Minibinder substitutions against the bacterial Phage P1-related protein

Target, Phage P1-related protein: MNTPPELIAFAGFDSWNDYENEIYAIYLETVVNANLLFLNTPVKVRFRPTTKDKAFGFWHLISEAADQNNKDEDDRLPDLKRCERIRWVAWCITNAHQAGFLYWENQRGRETHVVIWAEHLDFVVILAKRKTDLDEKYYLLKTAYCLREHTKRKLRKEY

Starting binder: MKSEKEILKEKMEEILERARKAGTPKEAVEEIEKGLYEIRGLMASELLEKSLDKIRKMYKRVKSGYSDFSLEQYRALLGQLLDDHDKENQ

Predicted structure:
């Protein structure tokens, strides 16, 4: 099962806003409302604060801060490759145990992250390990991104 | 009779076509910046300066090797600019 879901191209849309609305609808369908599990443990998203009535977690999946030294949720750079691959996020999480995927834990500051790497596709999903107030385990979907060559070397070393 | 939105959309496609024909990523970004300057009277200065800032920051990442050059990425930024302009004219 190594064929990724379809890409969602901007070229077919009349406006960027229509495109944003479409990829947000897909995010809601496949990530938020799909009862998403990573290895039988729930995956949740950060919904608030919203920007343009869309979830915080959505914006962090498909864009990055324009100024890394002065982060502003209203001043983000869209990342078209990540927008196009919105269906790949849930697909990677659901299929992480299959051939063609690597996953492992990594300490990042005070959090333990799970890195899921679709190796042939140069695509990575990052989860954070969390617990509820009732000590129930879950993962928080943090981000996803396309790999570049120098980052692959670093990531392989981590694995 | 073309609407303002249609006129701006056409101008942005012309800008992107000039950028596509450029020989290097630097030249492509320069064509985009020049093109936005050419239309500065058609939009609020604030929107254009914000978009130019994003274009420069995006290119800075390409120049440093953090990102690969992608013309479609700049198309997305121009799409955002058009949408922001439309909202201000509602």
């Amino acid at each position: 099962m190594n064929t990724p879901p379809e890409l969602i191209a901007f070229a077919g849309f009349d406006s960027w806003n229509d495109y944003e609305n479409e990829i947000y609808a897909i995010y809601l369908e496949t990530v938020v409302n799909a009862n998403l599990l990573f290895l039988n443990t729930p995956v949740k998203v950060r919904f608030r604060p919203t920007t343009k009535d869309k979830a915080f977690g959505f914006w962090h999946l498909i864009s990055e801060a324009a100024d890394q030294n002065n982060k502003d949720e209203d001043d983000r750079l869209p990342d078209l490759k990540r927008c196009e691959r919105i269906r790949w996020v849930a697909w990677c999480i659901t299929n992480a145990h299959q051939a063609g995927f690597l996953y492992w834990e990594n300490q990042r500051g005070r959090e333990t992250h799970v890195v899921i790497w679709a190796e042939h596709l140069d695509f990575v999903v990052i989860l954070a390990k969390r617990k509820t107030d009732l000590d129930e385990k879950y993962y928080l979907l943090k981000t996803a991104y396309c790999l570049r060559e120098h980052t692959k070397r670093k990531l392989r070393k981590e694995y | 009779m073309k609407s303002e939105k249609e006129i701006l959309k056409e101008k942005m496609e012309e800008i992107l076509e000039r950028a596509r024909k450029a020989g290097t990523p630097k030249e492509a970004v320069e064509e985009i910046e020049k093109g936005l300057y050419e239309i500065r009277g058609l939009m609020a200065s604030e929107l254009l300066e914000k978009s130019l800032d994003k274009i420069r920051k995006m290119y800075k990442r390409v120049k440093s090797g953090y990102s690969d050059f992608s013309l479609e990425q700049y198309r997305a930024l121009l799409g955002q600019l058009l949408d922001d302009h439309d909202k201000e004219n509602q």

All structures and binding effects described here are computed, not measured.

The first step enters A76R with D83A; relative to the starting design, predicted binding deteriorates sharply. In binder helix 4, A76 rests on target W16, and D83 hydrogen-bonds to the backbone of target W16 and N17. The variant cannot be placed reliably, so crowding by arginine and loss of those bonds are only possible causes.

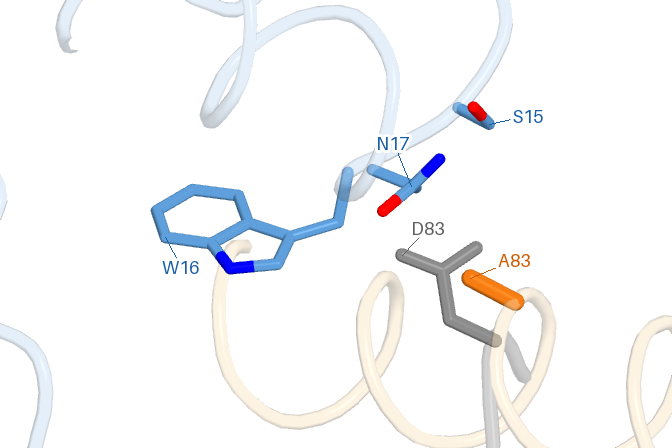
D83A beside target S15, W16 and N17, with the variant laid onto the earlier pose, the old side chain gray, the new one orange and the target blue. Throughout, dashed lines are the polar contacts of just the one model drawn; only those that persist from model to model count as bonds in the text.

Flagging K9R with Q80Y: probably far looser than the starting design, by prediction. Binder K9, in helix 1, hydrogen-bonds to the backbone of target D14, while Q80, in helix 4, lies against target W16 and P78. Tyrosine may be too bulky there, but no dependable pose emerges to show it.

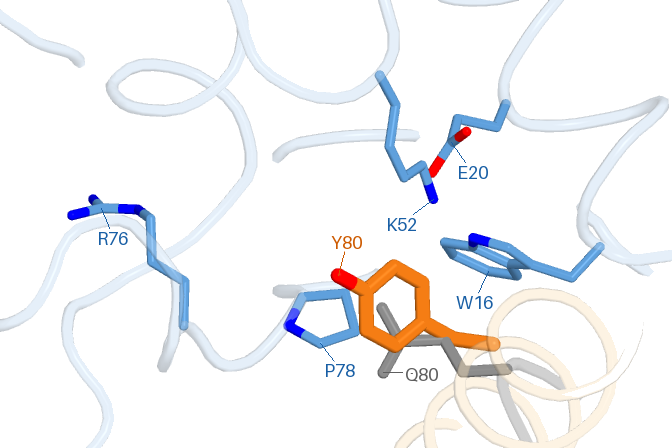
Q80Y among target W16, E20, K52, R76 and P78.

D83I with D86E, compared with the starting design, is predicted to reduce affinity greatly. Binder D86 has no steady contact, so suspicion falls on position 83, where isoleucine would face the target backbone without a polar group. The variant's placement is uncertain.

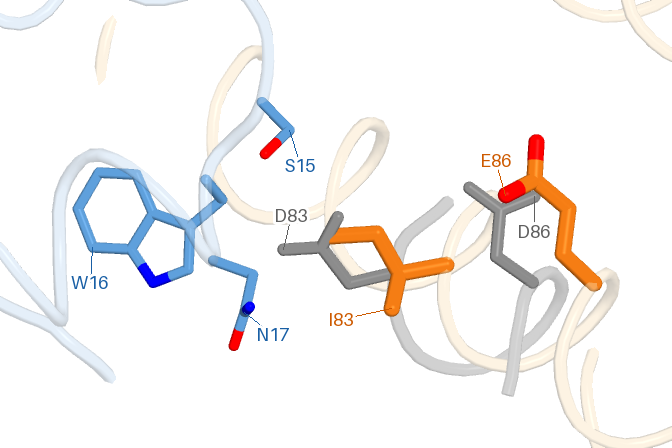
D83I and D86E with target S15, W16 and N17.

Next come D83N and K87I; relative to the starting design, modelled binding deteriorates. Isoleucine removes a positive charge near target K52, and asparagine can still hydrogen-bond, yet the complex is poorly defined. The negative charge of binder D83 may itself matter.

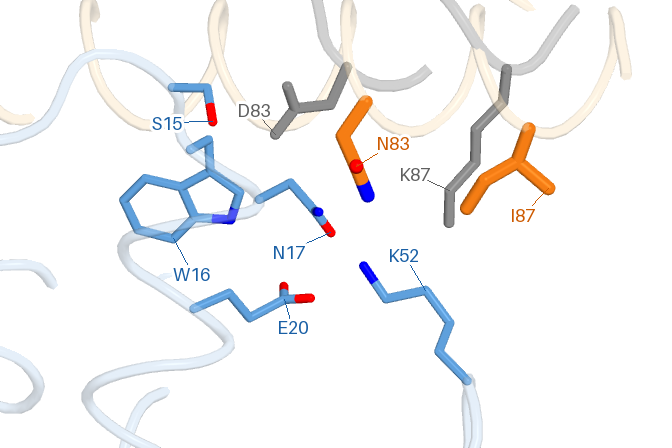
D83N and K87I with target W16, N17, E20 and K52.

Flagging K50H with R75L: expected to be much looser than the starting design. Binder K50, in helix 3, only grazes target D74 and D75, whereas R75, in helix 4, leans on target F10. Both substitutions remove positive charge, but without a trustworthy pose neither can be singled out.

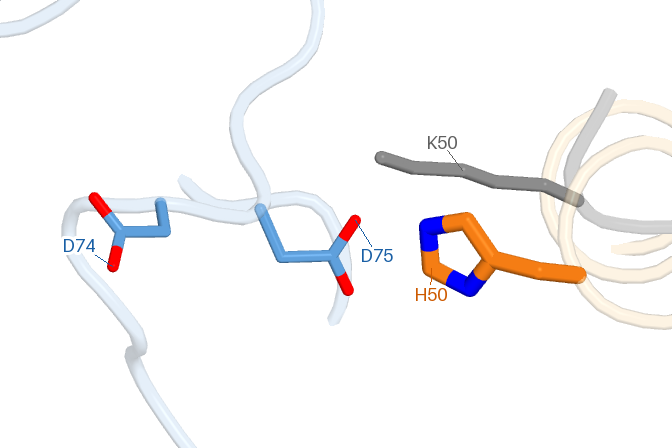
K50H near target D74 and D75.

K54L with S67D, compared with the starting design, is predicted to reduce affinity severely. Binder K54, in helix 3, touches target L77, and loop residue S67 brushes target R148. Leucine against leucine and aspartate near arginine look complementary, but the variant finds no clear position, and the contacts do not explain why.

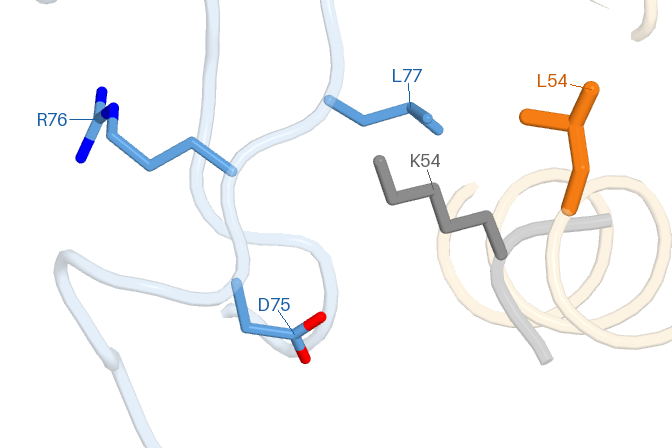
K54L beside target D75, R76 and L77.

The next entry is A76L with Q80V; relative to the starting design, predicted binding improves. Where alanine touches only target W16, leucine reaches target F10, W16, P78 and L80. Valine keeps contact with W16. Together they plausibly cover this hydrophobic patch better. Elsewhere, binder K54 and D68 gain salt bridges to target D75 and K81, respectively, while binder R61 and Q73 lose some packing. Both substitutions carry forward.

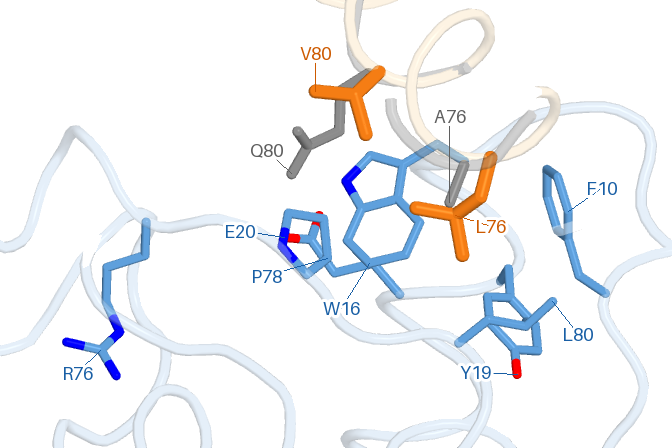
A76L and Q80V with target F10, W16, Y19, P78 and L80.

Flagging Y66K with R75K: computed to be far looser than the best design so far. Binder loop residue Y66 bonds to target R148 through its backbone, which lysine could also do. Shortening binder R75 might weaken its contact with target F10, though the pose is too uncertain to tell.

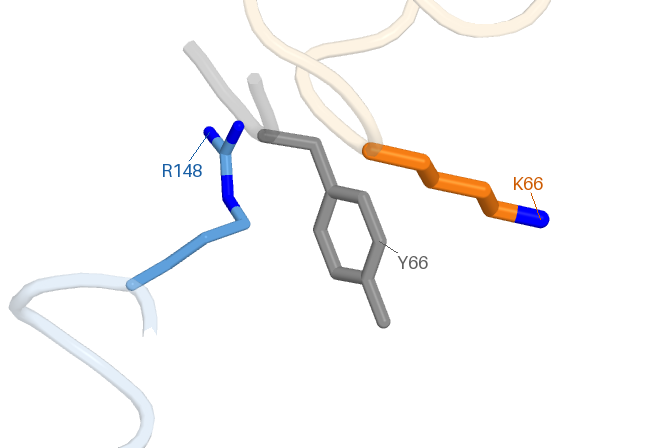
Y66K beside target R148.

Y59L with Y66K, compared with the best design so far, is predicted to enhance affinity greatly. Binder position 59, in helix 3, has no steady target contact before or after, and K66 keeps the backbone bond to target R148. The salt bridge to target D75 passes from binder K54 to K57, while K54 now lies against D75 and bonds to the backbone of target D74. Binder D68 loses its bridge to target K81. The benefit may be indirect, and it points to R75K as the likelier culprit in the previous step. Y59L and Y66K are both kept.

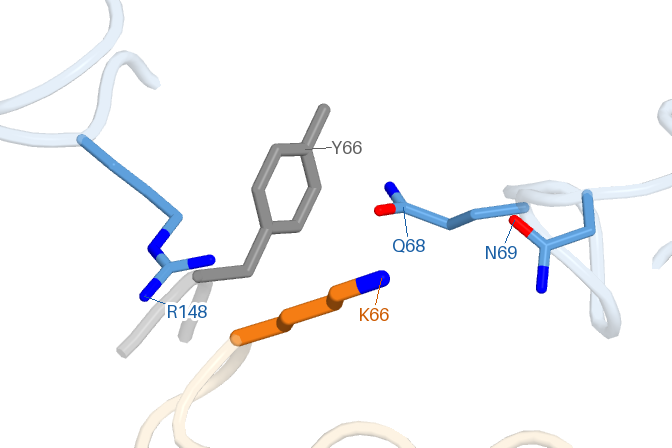
Y66K with target Q68, N69 and R148.

With K57R and V80S, predicted binding deteriorates sharply relative to the best design so far. Arginine retains the salt bridge to target D75 but gives up lysine's packing against target A66 and D67. Small, polar serine only skims the surface, whereas valine sits on target W16 and P78. The pose shifts, and either loss of packing could be responsible.

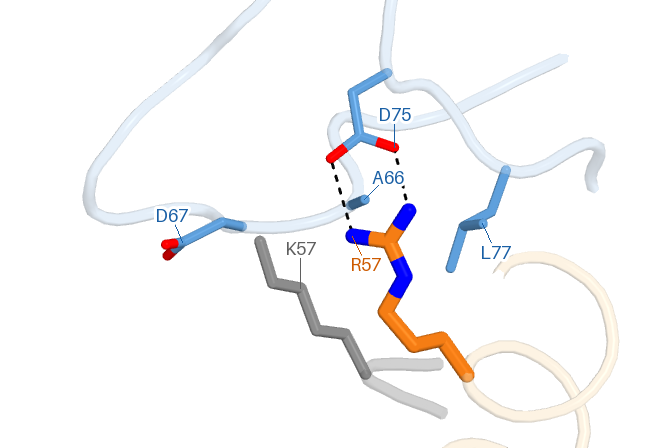
K57R among target A66, D67, D75 and L77.

Flagging L77F with D83P: probably much looser than the best design so far, as modelled. In binder helix 4, phenylalanine touches target L77 and P78 just as leucine does. Proline loses the bonds to the backbone of target W16 and N17 and may distort the helix, which could explain why binder L76 loses contact with target Y19.

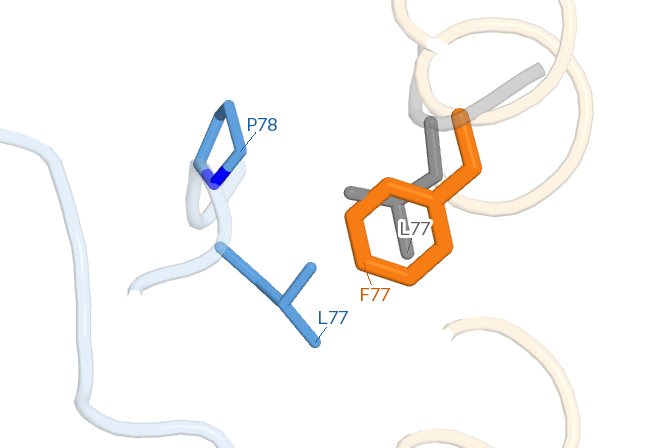
Binder L77F against target L77 and P78.

V80M with D83V, compared with the best design so far, is predicted to reduce affinity greatly. Methionine still meets target W16 and P78, while valine at 83 trades hydrogen bonding for nonpolar contact with W16. A new salt bridge from binder D84 to target K52 apparently cannot offset the lost carboxylate, the longer side chain at 80, or both.

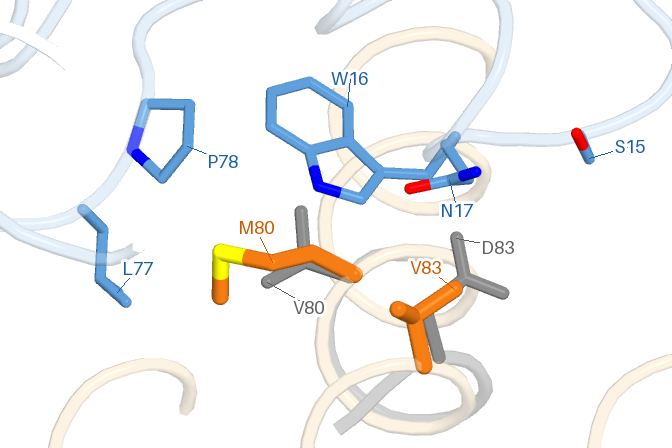
V80M and D83V with target W16, N17, L77 and P78.

Next are E30Q and E49K; relative to the best design so far, computed binding improves. These positions, in binder helices 2 and 3, make no steady target contact in either form, and binder M58 loses its contact with target A66. The contacts do not explain the gain, though a more positive binder might suit the site's acidic residues. Both substitutions carry forward.

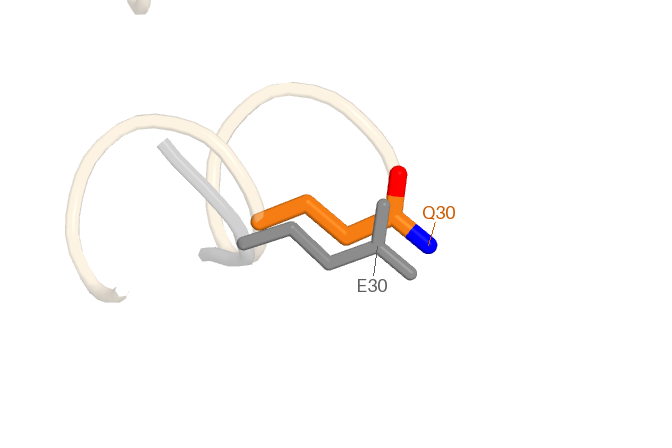
E30Q, with no target residue close enough to draw.

Flagging R61M with Q73Y: predicted to be far looser than the best design so far. Binder R61, in helix 3, forms a salt bridge with target E64 and bonds to the backbone of target A65. Binder Q73, in helix 4, bonds to the backbone of target P78 and L80. No reliable pose results, perhaps because the replacements cannot reproduce these polar contacts.

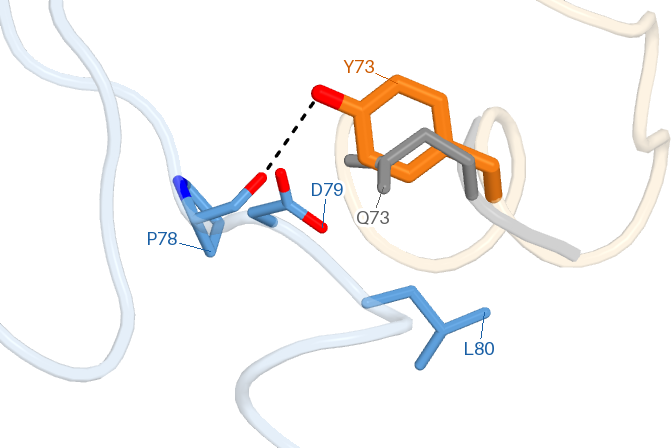
Q73Y beside target P78, D79 and L80.

L77R with D83E, compared with the best design so far, is predicted to roughly preserve affinity. Arginine exchanges packing against target L77 for a salt bridge with target D79. Glutamate rests on target W16 and N17 without aspartate's hydrogen bond, and binder K66 loses its bond to target R148. Gains and losses may cancel, and charge at 83 may matter more than the exact bond. Neither substitution is kept.

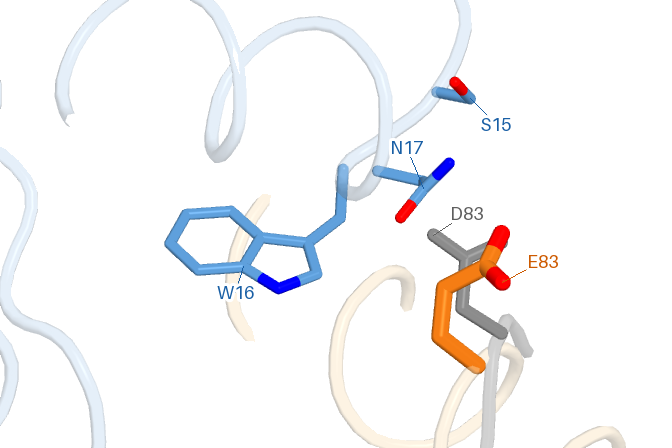
D83E beside target S15, W16 and N17.

For S67E with L76W, modelled binding deteriorates steeply relative to the best design so far. Binder S67 hardly reaches target R148, but L76 nestles among target F10, W16, Y19, P78 and L80. Tryptophan probably overfills that space, although the variant has no dependable pose.

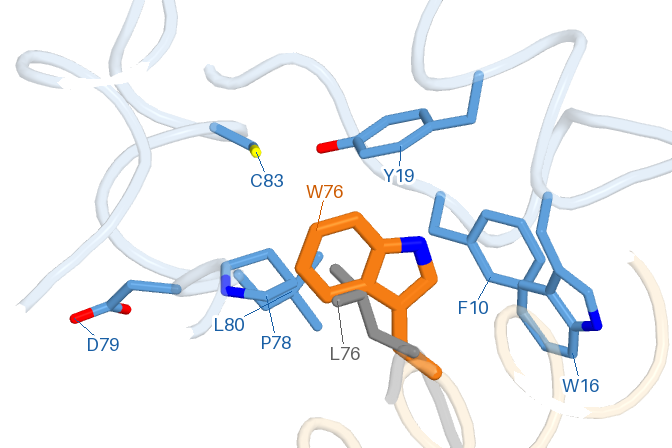
L76W among target F10, W16, Y19, P78 and L80.

Flagging R75Y with V80M: expected to be much looser than the best design so far. Arginine lies against target F10 and bonds to its backbone, whereas tyrosine only grazes it. Methionine keeps target W16 and P78 and adds target L77, so extra reach seems insufficient. Either substitution could be the cause.

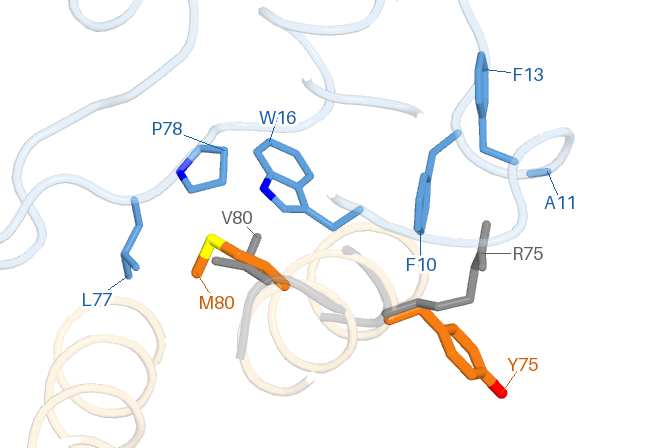
V80M and R75Y with target F10, W16, L77 and P78.

R61F with E72M, compared with the best design so far, is predicted to reduce affinity greatly. Phenylalanine lies along target D67, Q68 and N69 but forfeits the polar bonds to target E64 and A65. Methionine, in binder helix 4, keeps target L80 but loses F10, as does binder R75. Nonpolar contact appears a poor replacement for these interactions.

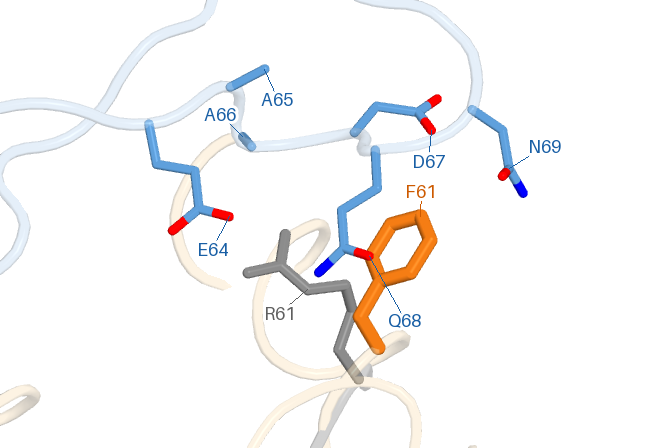
R61F beside target E64, A65, D67, Q68 and N69.

The best design overall carries E30Q, E49K, Y59L, Y66K, A76L and Q80V, and is predicted to bind far better than the start.

Final binder: MKSEKEILKEKMEEILERARKAGTPKEAVQEIEKGLYEIRGLMASELLKKSLDKIRKMLKRVKSGKSDFSLEQYRLLLGVLLDDHDKENQ

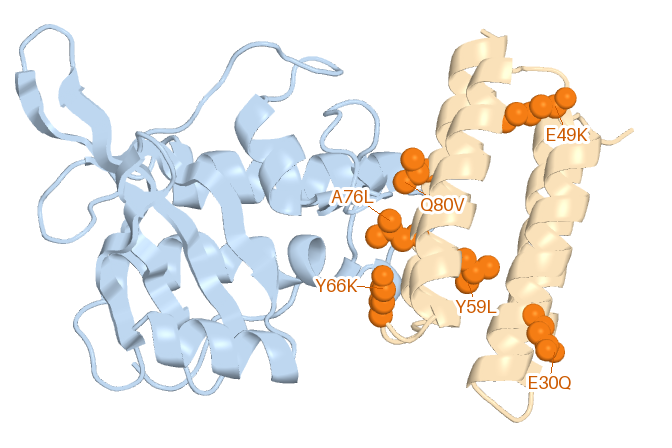
The final complex, with the target pale blue, the binder pale orange and side chains that differ from the start as orange spheres.

The predictions favor moderately sized hydrophobic side chains, binder L76 and V80, on the target patch formed by F10, W16, Y19, P78 and L80, with binder M58 and L77 against target L77. Around this core they favor polar partners: binder R75 at target F10, Q73 at the backbone of target P78 and L80, R61 at target E64 and A65, K54 and K57 near target D75, and an acidic residue at 83 beside target N17. Binder position 66 meets target R148 through its backbone.

Because substitutions come in pairs, single-position preferences remain inferences. With that caveat, the predictions argue against very large residues at binder position 76, methionine, tyrosine or serine at 80, losing the negative charge at 83, and replacing the arginines at 61 or 75.